A glutamine on a helix of the ribosome-associated translation inhibitor RaiA, from Rikenellaceae, sat at the centre of this site, between a strand edge and a run of basic and hydrophobic side chains. The binder was a nanobody, numbered sequentially along its chain.

Target sequence: MNVQIQSVKFDAGQQLLDFIQKKMDRLDRFVDERAGDVEVVLRLDPDSEKGNKVVVVSLHVPGSDIRVEERAFTFEEAIDNSMDVIKRQLEKAKAKFEK

Starting nanobody: QVQLQESGGGLVQPGGSLRLSCAASGSISSDYLMGWYRQAPGKQREPVAISTSVGIAFYAEPVKGRFTISRDNAQNKVYLQMNSLKPEDTAVYYCWLDEILTYSNSWGQGTQVTVSS

The binder's CDR2 hydrogen-bonded to that glutamine, Q89, and lay along the target's strand at S64 to V68, while CDR1 and CDR3 formed salt bridges with the target's R88 and K96. All structures and binding outcomes were computed, not measured. Mutations always refer to the binder, and each variant was compared with the baseline, the best design up to that point.

## Variant 1: T52Y and Y59E

In CDR2, T52 packed against and hydrogen-bonded to the target's Q89, while Y59 only grazed its F97. With T52Y and Y59E, the predicted verdict was severe impairment. No reliable pose emerged. A tyrosine may have been too large beside Q89, but the two mutations could not be separated.

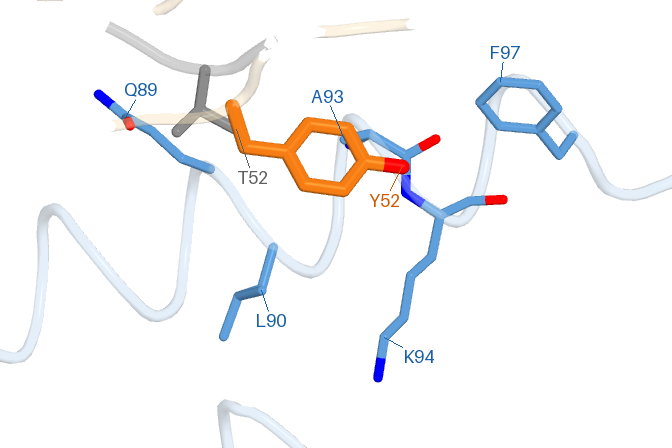
T52Y, overlaid on the baseline pose near target Q89, L90 and A93, with the old side chain gray, the new one orange and target residues blue. In every panel, a dashed line is a polar contact in that particular model; the text follows the consensus of the predictions, so the two can differ.

## Variant 2: S53E

S53 also hydrogen-bonded to the target's Q89. The modelled interface for S53E was far worse than the baseline's. The complex could not be placed with confidence, perhaps because a long, charged glutamate could not reproduce serine's short-range bond.

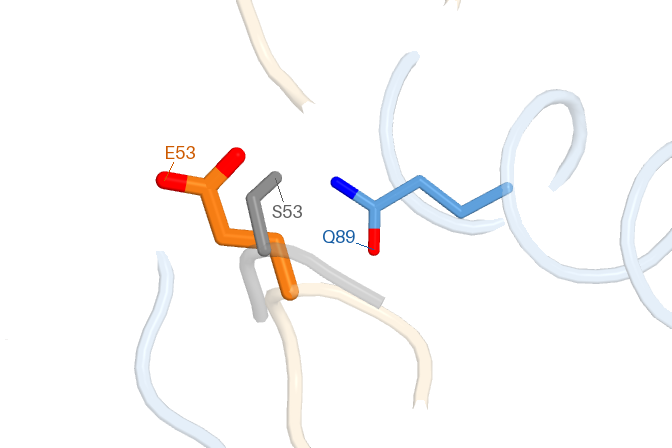
S53E beside target Q89.

## Variant 3: A57V

A57 in CDR2 made only glancing contact with the target's S64. Introducing A57V gave tighter predicted binding. Valine touched S64 just as lightly, so contacts did not explain the gain, though a β-branched residue may have steadied the extended backbone. A57V joined the baseline.

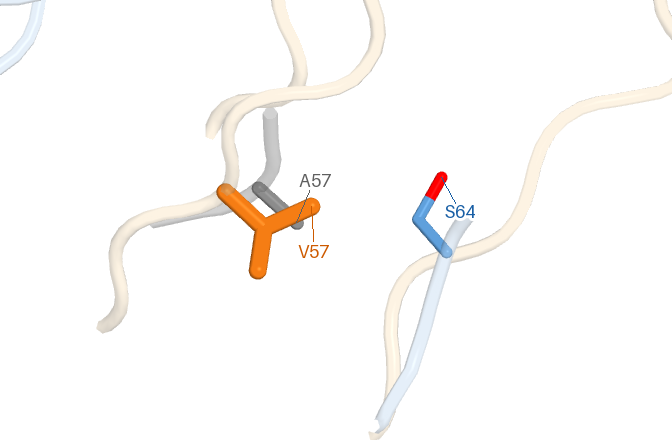
A57V beside target S64.

## Variant 4: Y32P

Y32 in CDR1 just brushed the target's Q89. For Y32P, the computed verdict was a large impairment. There was no dependable pose. With so little direct contact at stake, proline probably distorted the loop that positioned the binder's D31 and L33.

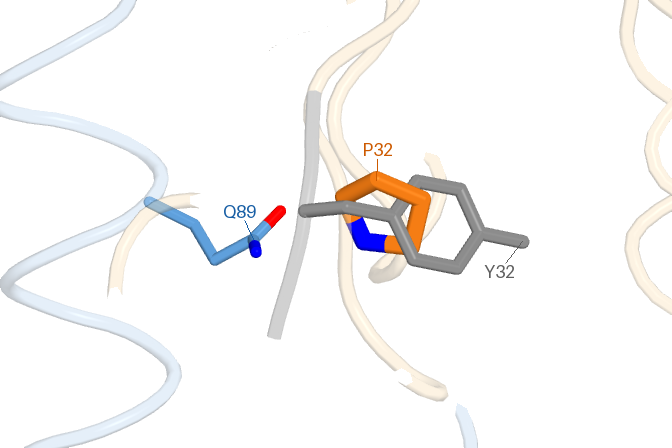
Y32P near target Q89.

## Variant 5: F58I

F58 in CDR2 rested on the target's L90, A93, K94 and F97. The predicted interface for F58I was better than the baseline's. Isoleucine gave up L90 but kept the others, and the binder's V57 gained a backbone hydrogen bond to the target's S64. The smaller side chain may have let CDR2 settle against the strand. F58I was carried forward.

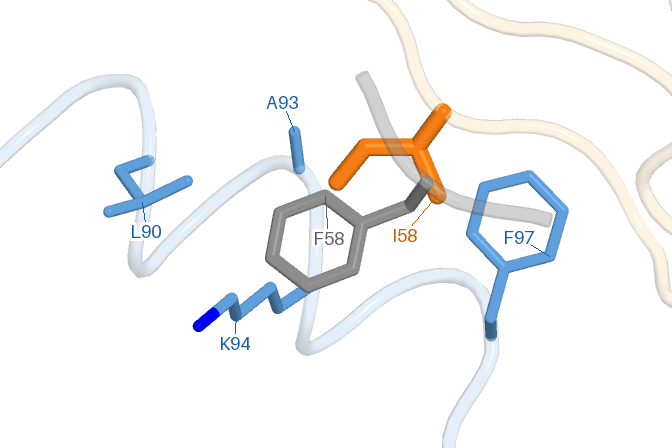
F58I among target L90, A93, K94 and F97.

## Variant 6: T52L

This variant changed only T52, the hydrogen-bonding partner of the target's Q89. With T52L, predicted binding became much looser. No credible pose was found. Leucine lacks the hydroxyl and adds bulk, and either could have disrupted the fit.

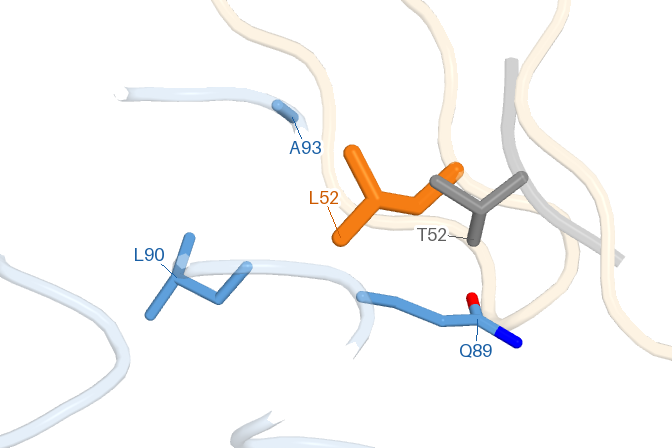
T52L near target Q89, L90 and A93.

## Variant 7: L33V

L33 in CDR1 spanned the target's K92, A93 and K96. The predicted verdict on L33V was impairment. Valine reached only K92, and a new backbone hydrogen bond from the binder's S53 to Q89 did not compensate. Leucine's length seemed necessary to cover the alanine and both lysine stems.

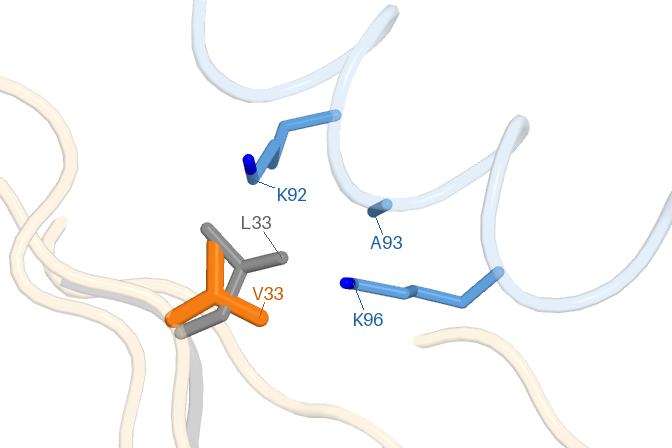
L33V facing target K92, A93 and K96.

## Variant 8: V54Y

V54 in CDR2 nestled among the target's I66, V68 and Q89, its backbone hydrogen-bonded to Q89 and to the backbone of R67. The computed interface for V54Y was far worse than the baseline's. Tyrosine kept the packing and reached V85, but both backbone bonds vanished, as did the bond from the binder's T52 to Q89. The ring probably pushed CDR2 off the strand, and new contacts elsewhere did not make up for it.

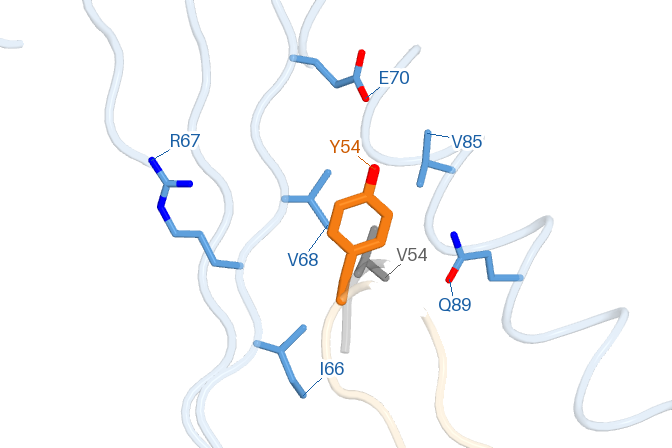
V54Y among target I66, R67, V68, V85 and Q89.

## Variant 9: D31N

In the baseline, D31 of CDR1 formed a salt bridge with the target's R88 and a hydrogen bond to Q89. Introducing D31N left predicted binding about steady. Asparagine kept the hydrogen bond without the salt bridge, suggesting that the charge pair contributed little by itself. The baseline kept D31.

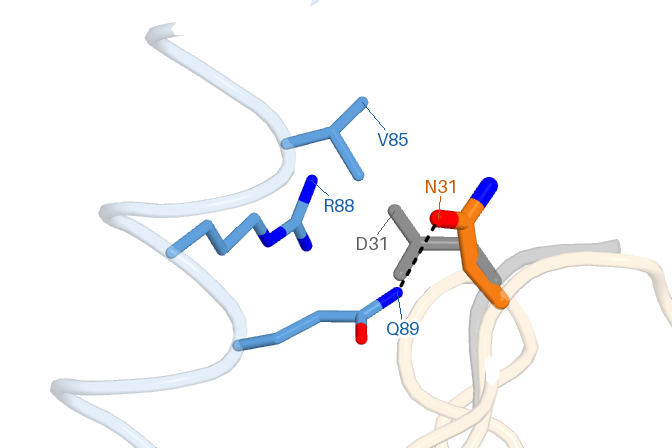
D31N near target V85, R88 and Q89.

## Variant 10: I56R and I58V

In CDR2, I56 packed against the target's I66, Q89 and L90, and I58 against A93, K94 and F97. With I56R and I58V, the modelled verdict was heavy impairment. The pose was unresolved. Arginine would have brought charge into a hydrophobic groove and valine would have shortened the reach along the helix, so either could have been responsible.

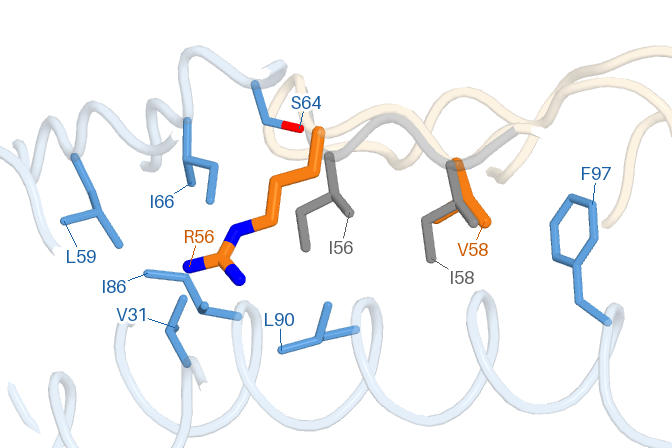
I56R and I58V, overlaid on the baseline pose near target I66, I86, L90 and F97.

## Variant 11: T52E

Here an acid replaced the T52 hydroxyl that bonded to the target's Q89. The predicted interface for T52E fell far below the baseline's. Again no trustworthy pose appeared. Glutamate can accept hydrogen bonds, so polarity alone seemed insufficient. All the replacements tried here were larger than threonine, which pointed to limited room.

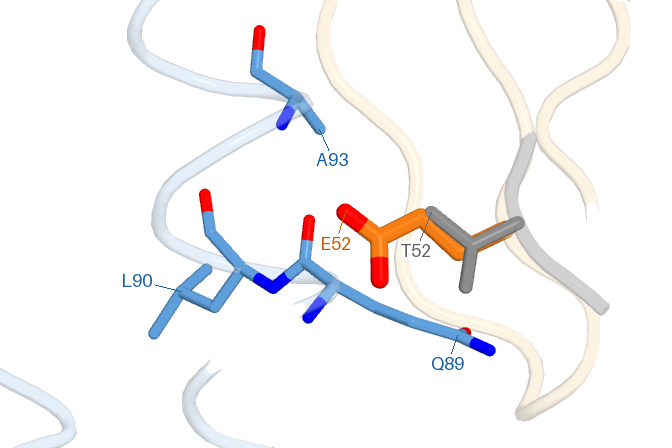
T52E, overlaid on the baseline pose near target Q89, L90 and A93.

## Variant 12: D31F

An aromatic ring replaced D31, the polar partner of the target's R88 and Q89. With D31F, binding was predicted to loosen. Phenylalanine packed on V85 but made neither polar bond, and the binder's I100 in CDR3 lost contact with R88 and Q89. Although the binder's I56 gained the target's I86, this edge appeared to prefer a polar residue.

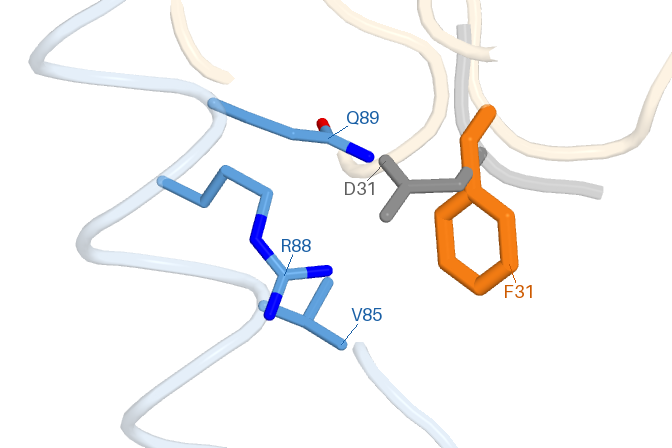
D31F near target V85, R88 and Q89.

## Variant 13: D31E and V57I

D31 engaged the target's R88 and Q89, while V57 bonded to S64 through its backbone. For D31E with V57I, the predicted verdict was improvement. Glutamate kept the salt bridge and added packing on V85, giving up the Q89 bond. I57 retained the S64 bond, and the binder's S53 gained a backbone bond to Q89. Glutamate's extra reach may have helped, but neither mutation was tested alone. Both entered the baseline.

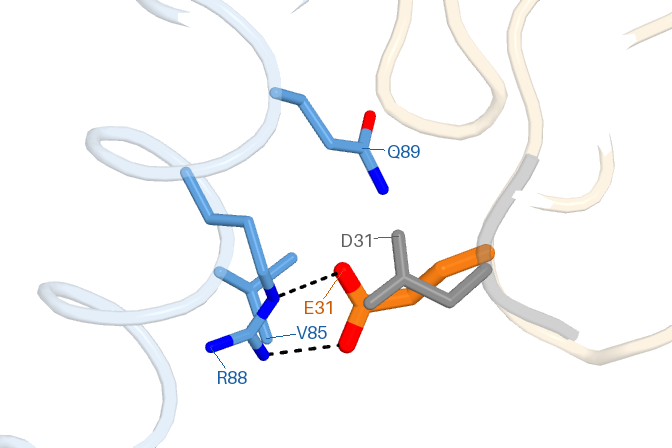
D31E near target V85, R88 and Q89.

## Variant 14: Y32L

Y32 still had only marginal contact with the target's Q89. The modelled interface for Y32L was roughly equal to the baseline's. Leucine was just as peripheral, suggesting that proline's earlier effect came from the backbone rather than the missing ring. Y32 was retained.

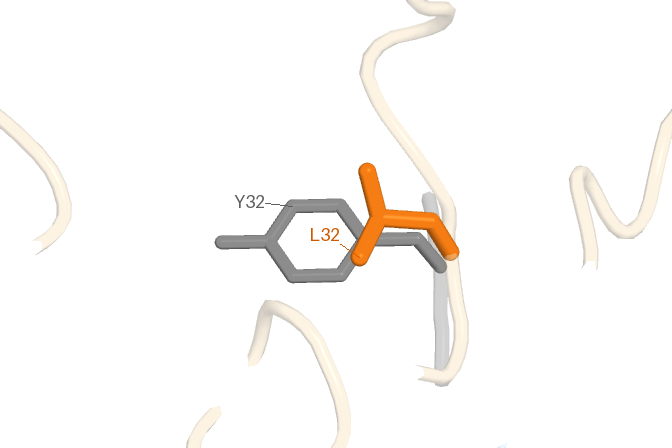
Y32L, with no target residue close enough to be drawn.

## Variant 15: G55K and I56W

G55 in CDR2 skimmed the target's S64, D65 and I66, and I56 packed against I66, Q89 and L90. Introducing G55K and I56W gave far looser predicted binding. Lysine formed no salt bridge with D65. Tryptophan left Q89 and spread onto A93 and K94, while the binder's I58 lost A93. Crowding by the ring or loss of glycine's backbone freedom could each have contributed.

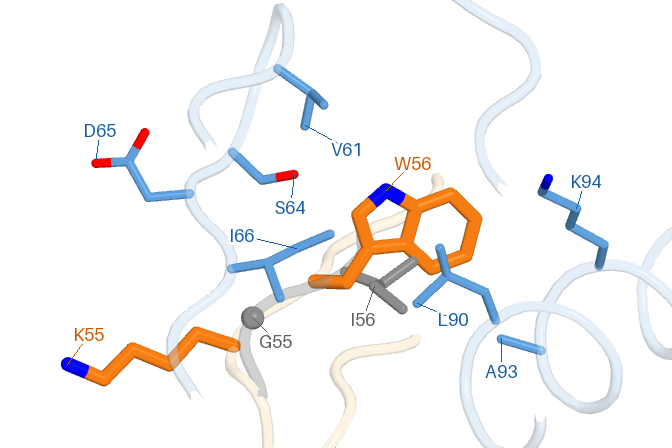
G55K and I56W near target S64, D65, I66, L90, A93 and K94.

## Variant 16: I58M

I58 covered the target's A93, K94 and F97. The computed verdict on I58M was essentially no change. Methionine touched the same residues, so this patch seemed to accept either medium-sized hydrophobic side chain. The baseline kept I58.

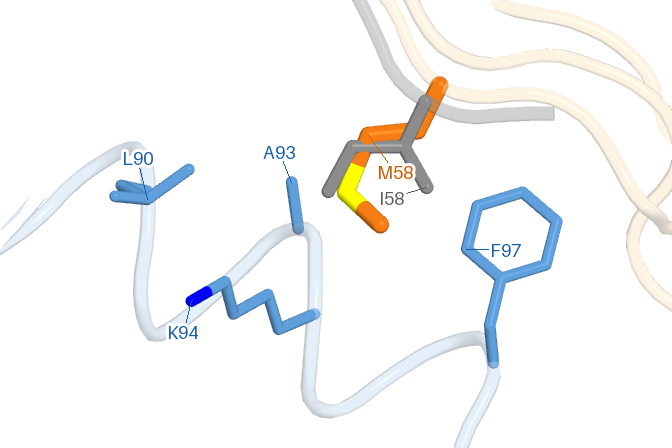
I58M among target L90, A93, K94 and F97.

## Variant 17: I50L and I56L

I50 in CDR2 lay against the target's K96 and F97, and I56 against I66, Q89 and L90. The predicted interface for I50L with I56L was worse than the baseline's. L50 added A93, but L56 held only L90. The lost link between strand and helix was a plausible cause, although I50L could not be excluded.

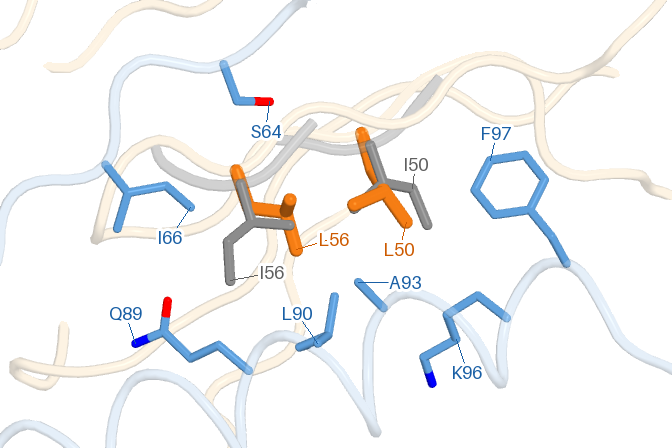
I50L and I56L near target I66, Q89, L90, A93, K96 and F97.

## Variant 18: L33G and Y59W

L33 packed on the target's K92, A93 and K96, while Y59 scarcely reached F97. With L33G and Y59W, predicted binding was much weaker. No convincing pose remained. Removing the leucine side chain would fit the loss seen with L33V, but the tryptophan may also have mattered.

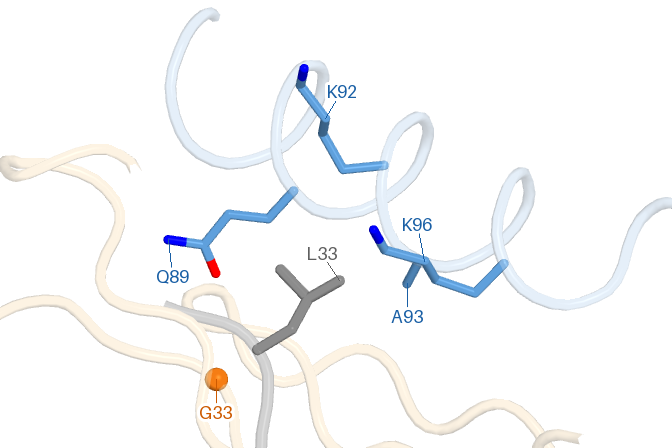
L33G, overlaid on the baseline pose near target Q89, K92, A93 and K96.

## The resulting design

The best design was variant 13, carrying D31E, A57I (by way of valine) and F58I. Its predicted binding was far better than the starting nanobody's, and its interface was modelled with confidence.

Final sequence: QVQLQESGGGLVQPGGSLRLSCAASGSISSEYLMGWYRQAPGKQREPVAISTSVGIIIYAEPVKGRFTISRDNAQNKVYLQMNSLKPEDTAVYYCWLDEILTYSNSWGQGTQVTVSS

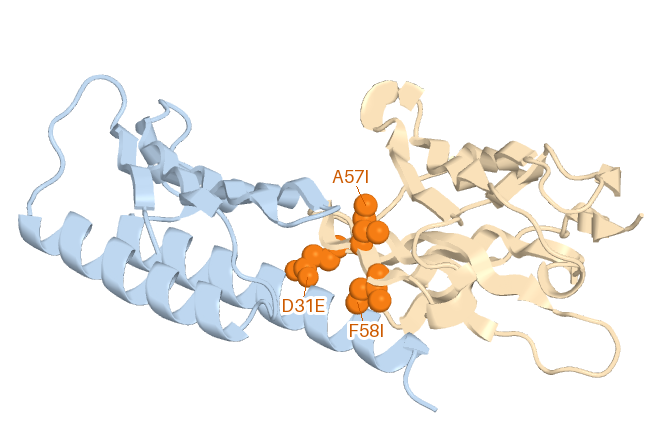
The final complex, with the target pale blue, the binder pale orange and side chains that differ from the start as orange spheres.

## What this target wants

The predictions favored a compact CDR2 around the target's Q89: small hydroxyl residues at binder positions 52 and 53, and valine at 54, whose backbone paired with the target's R67. Larger replacements at all three fared badly.

On the hydrophobic surface, they favored isoleucine at binder position 56 to bridge the target's I66 and L90, a β-branched residue at 57, and isoleucine or methionine over phenylalanine at 58. Binder position 33 needed leucine's reach across the target's K92, A93 and K96. Position 31 suited a polar residue, with glutamate meeting the target's V85 and R88 in the best design. The binder's P47, I50 and A60 on the target's F97, W96 and D98 on K96, and I100 and L101 on R88 completed the interface, though none was tested alone.

The changes to avoid were bulk or charge in the core of CDR2, proline at binder position 32, a shorter side chain at 33, and an aromatic ring at 31.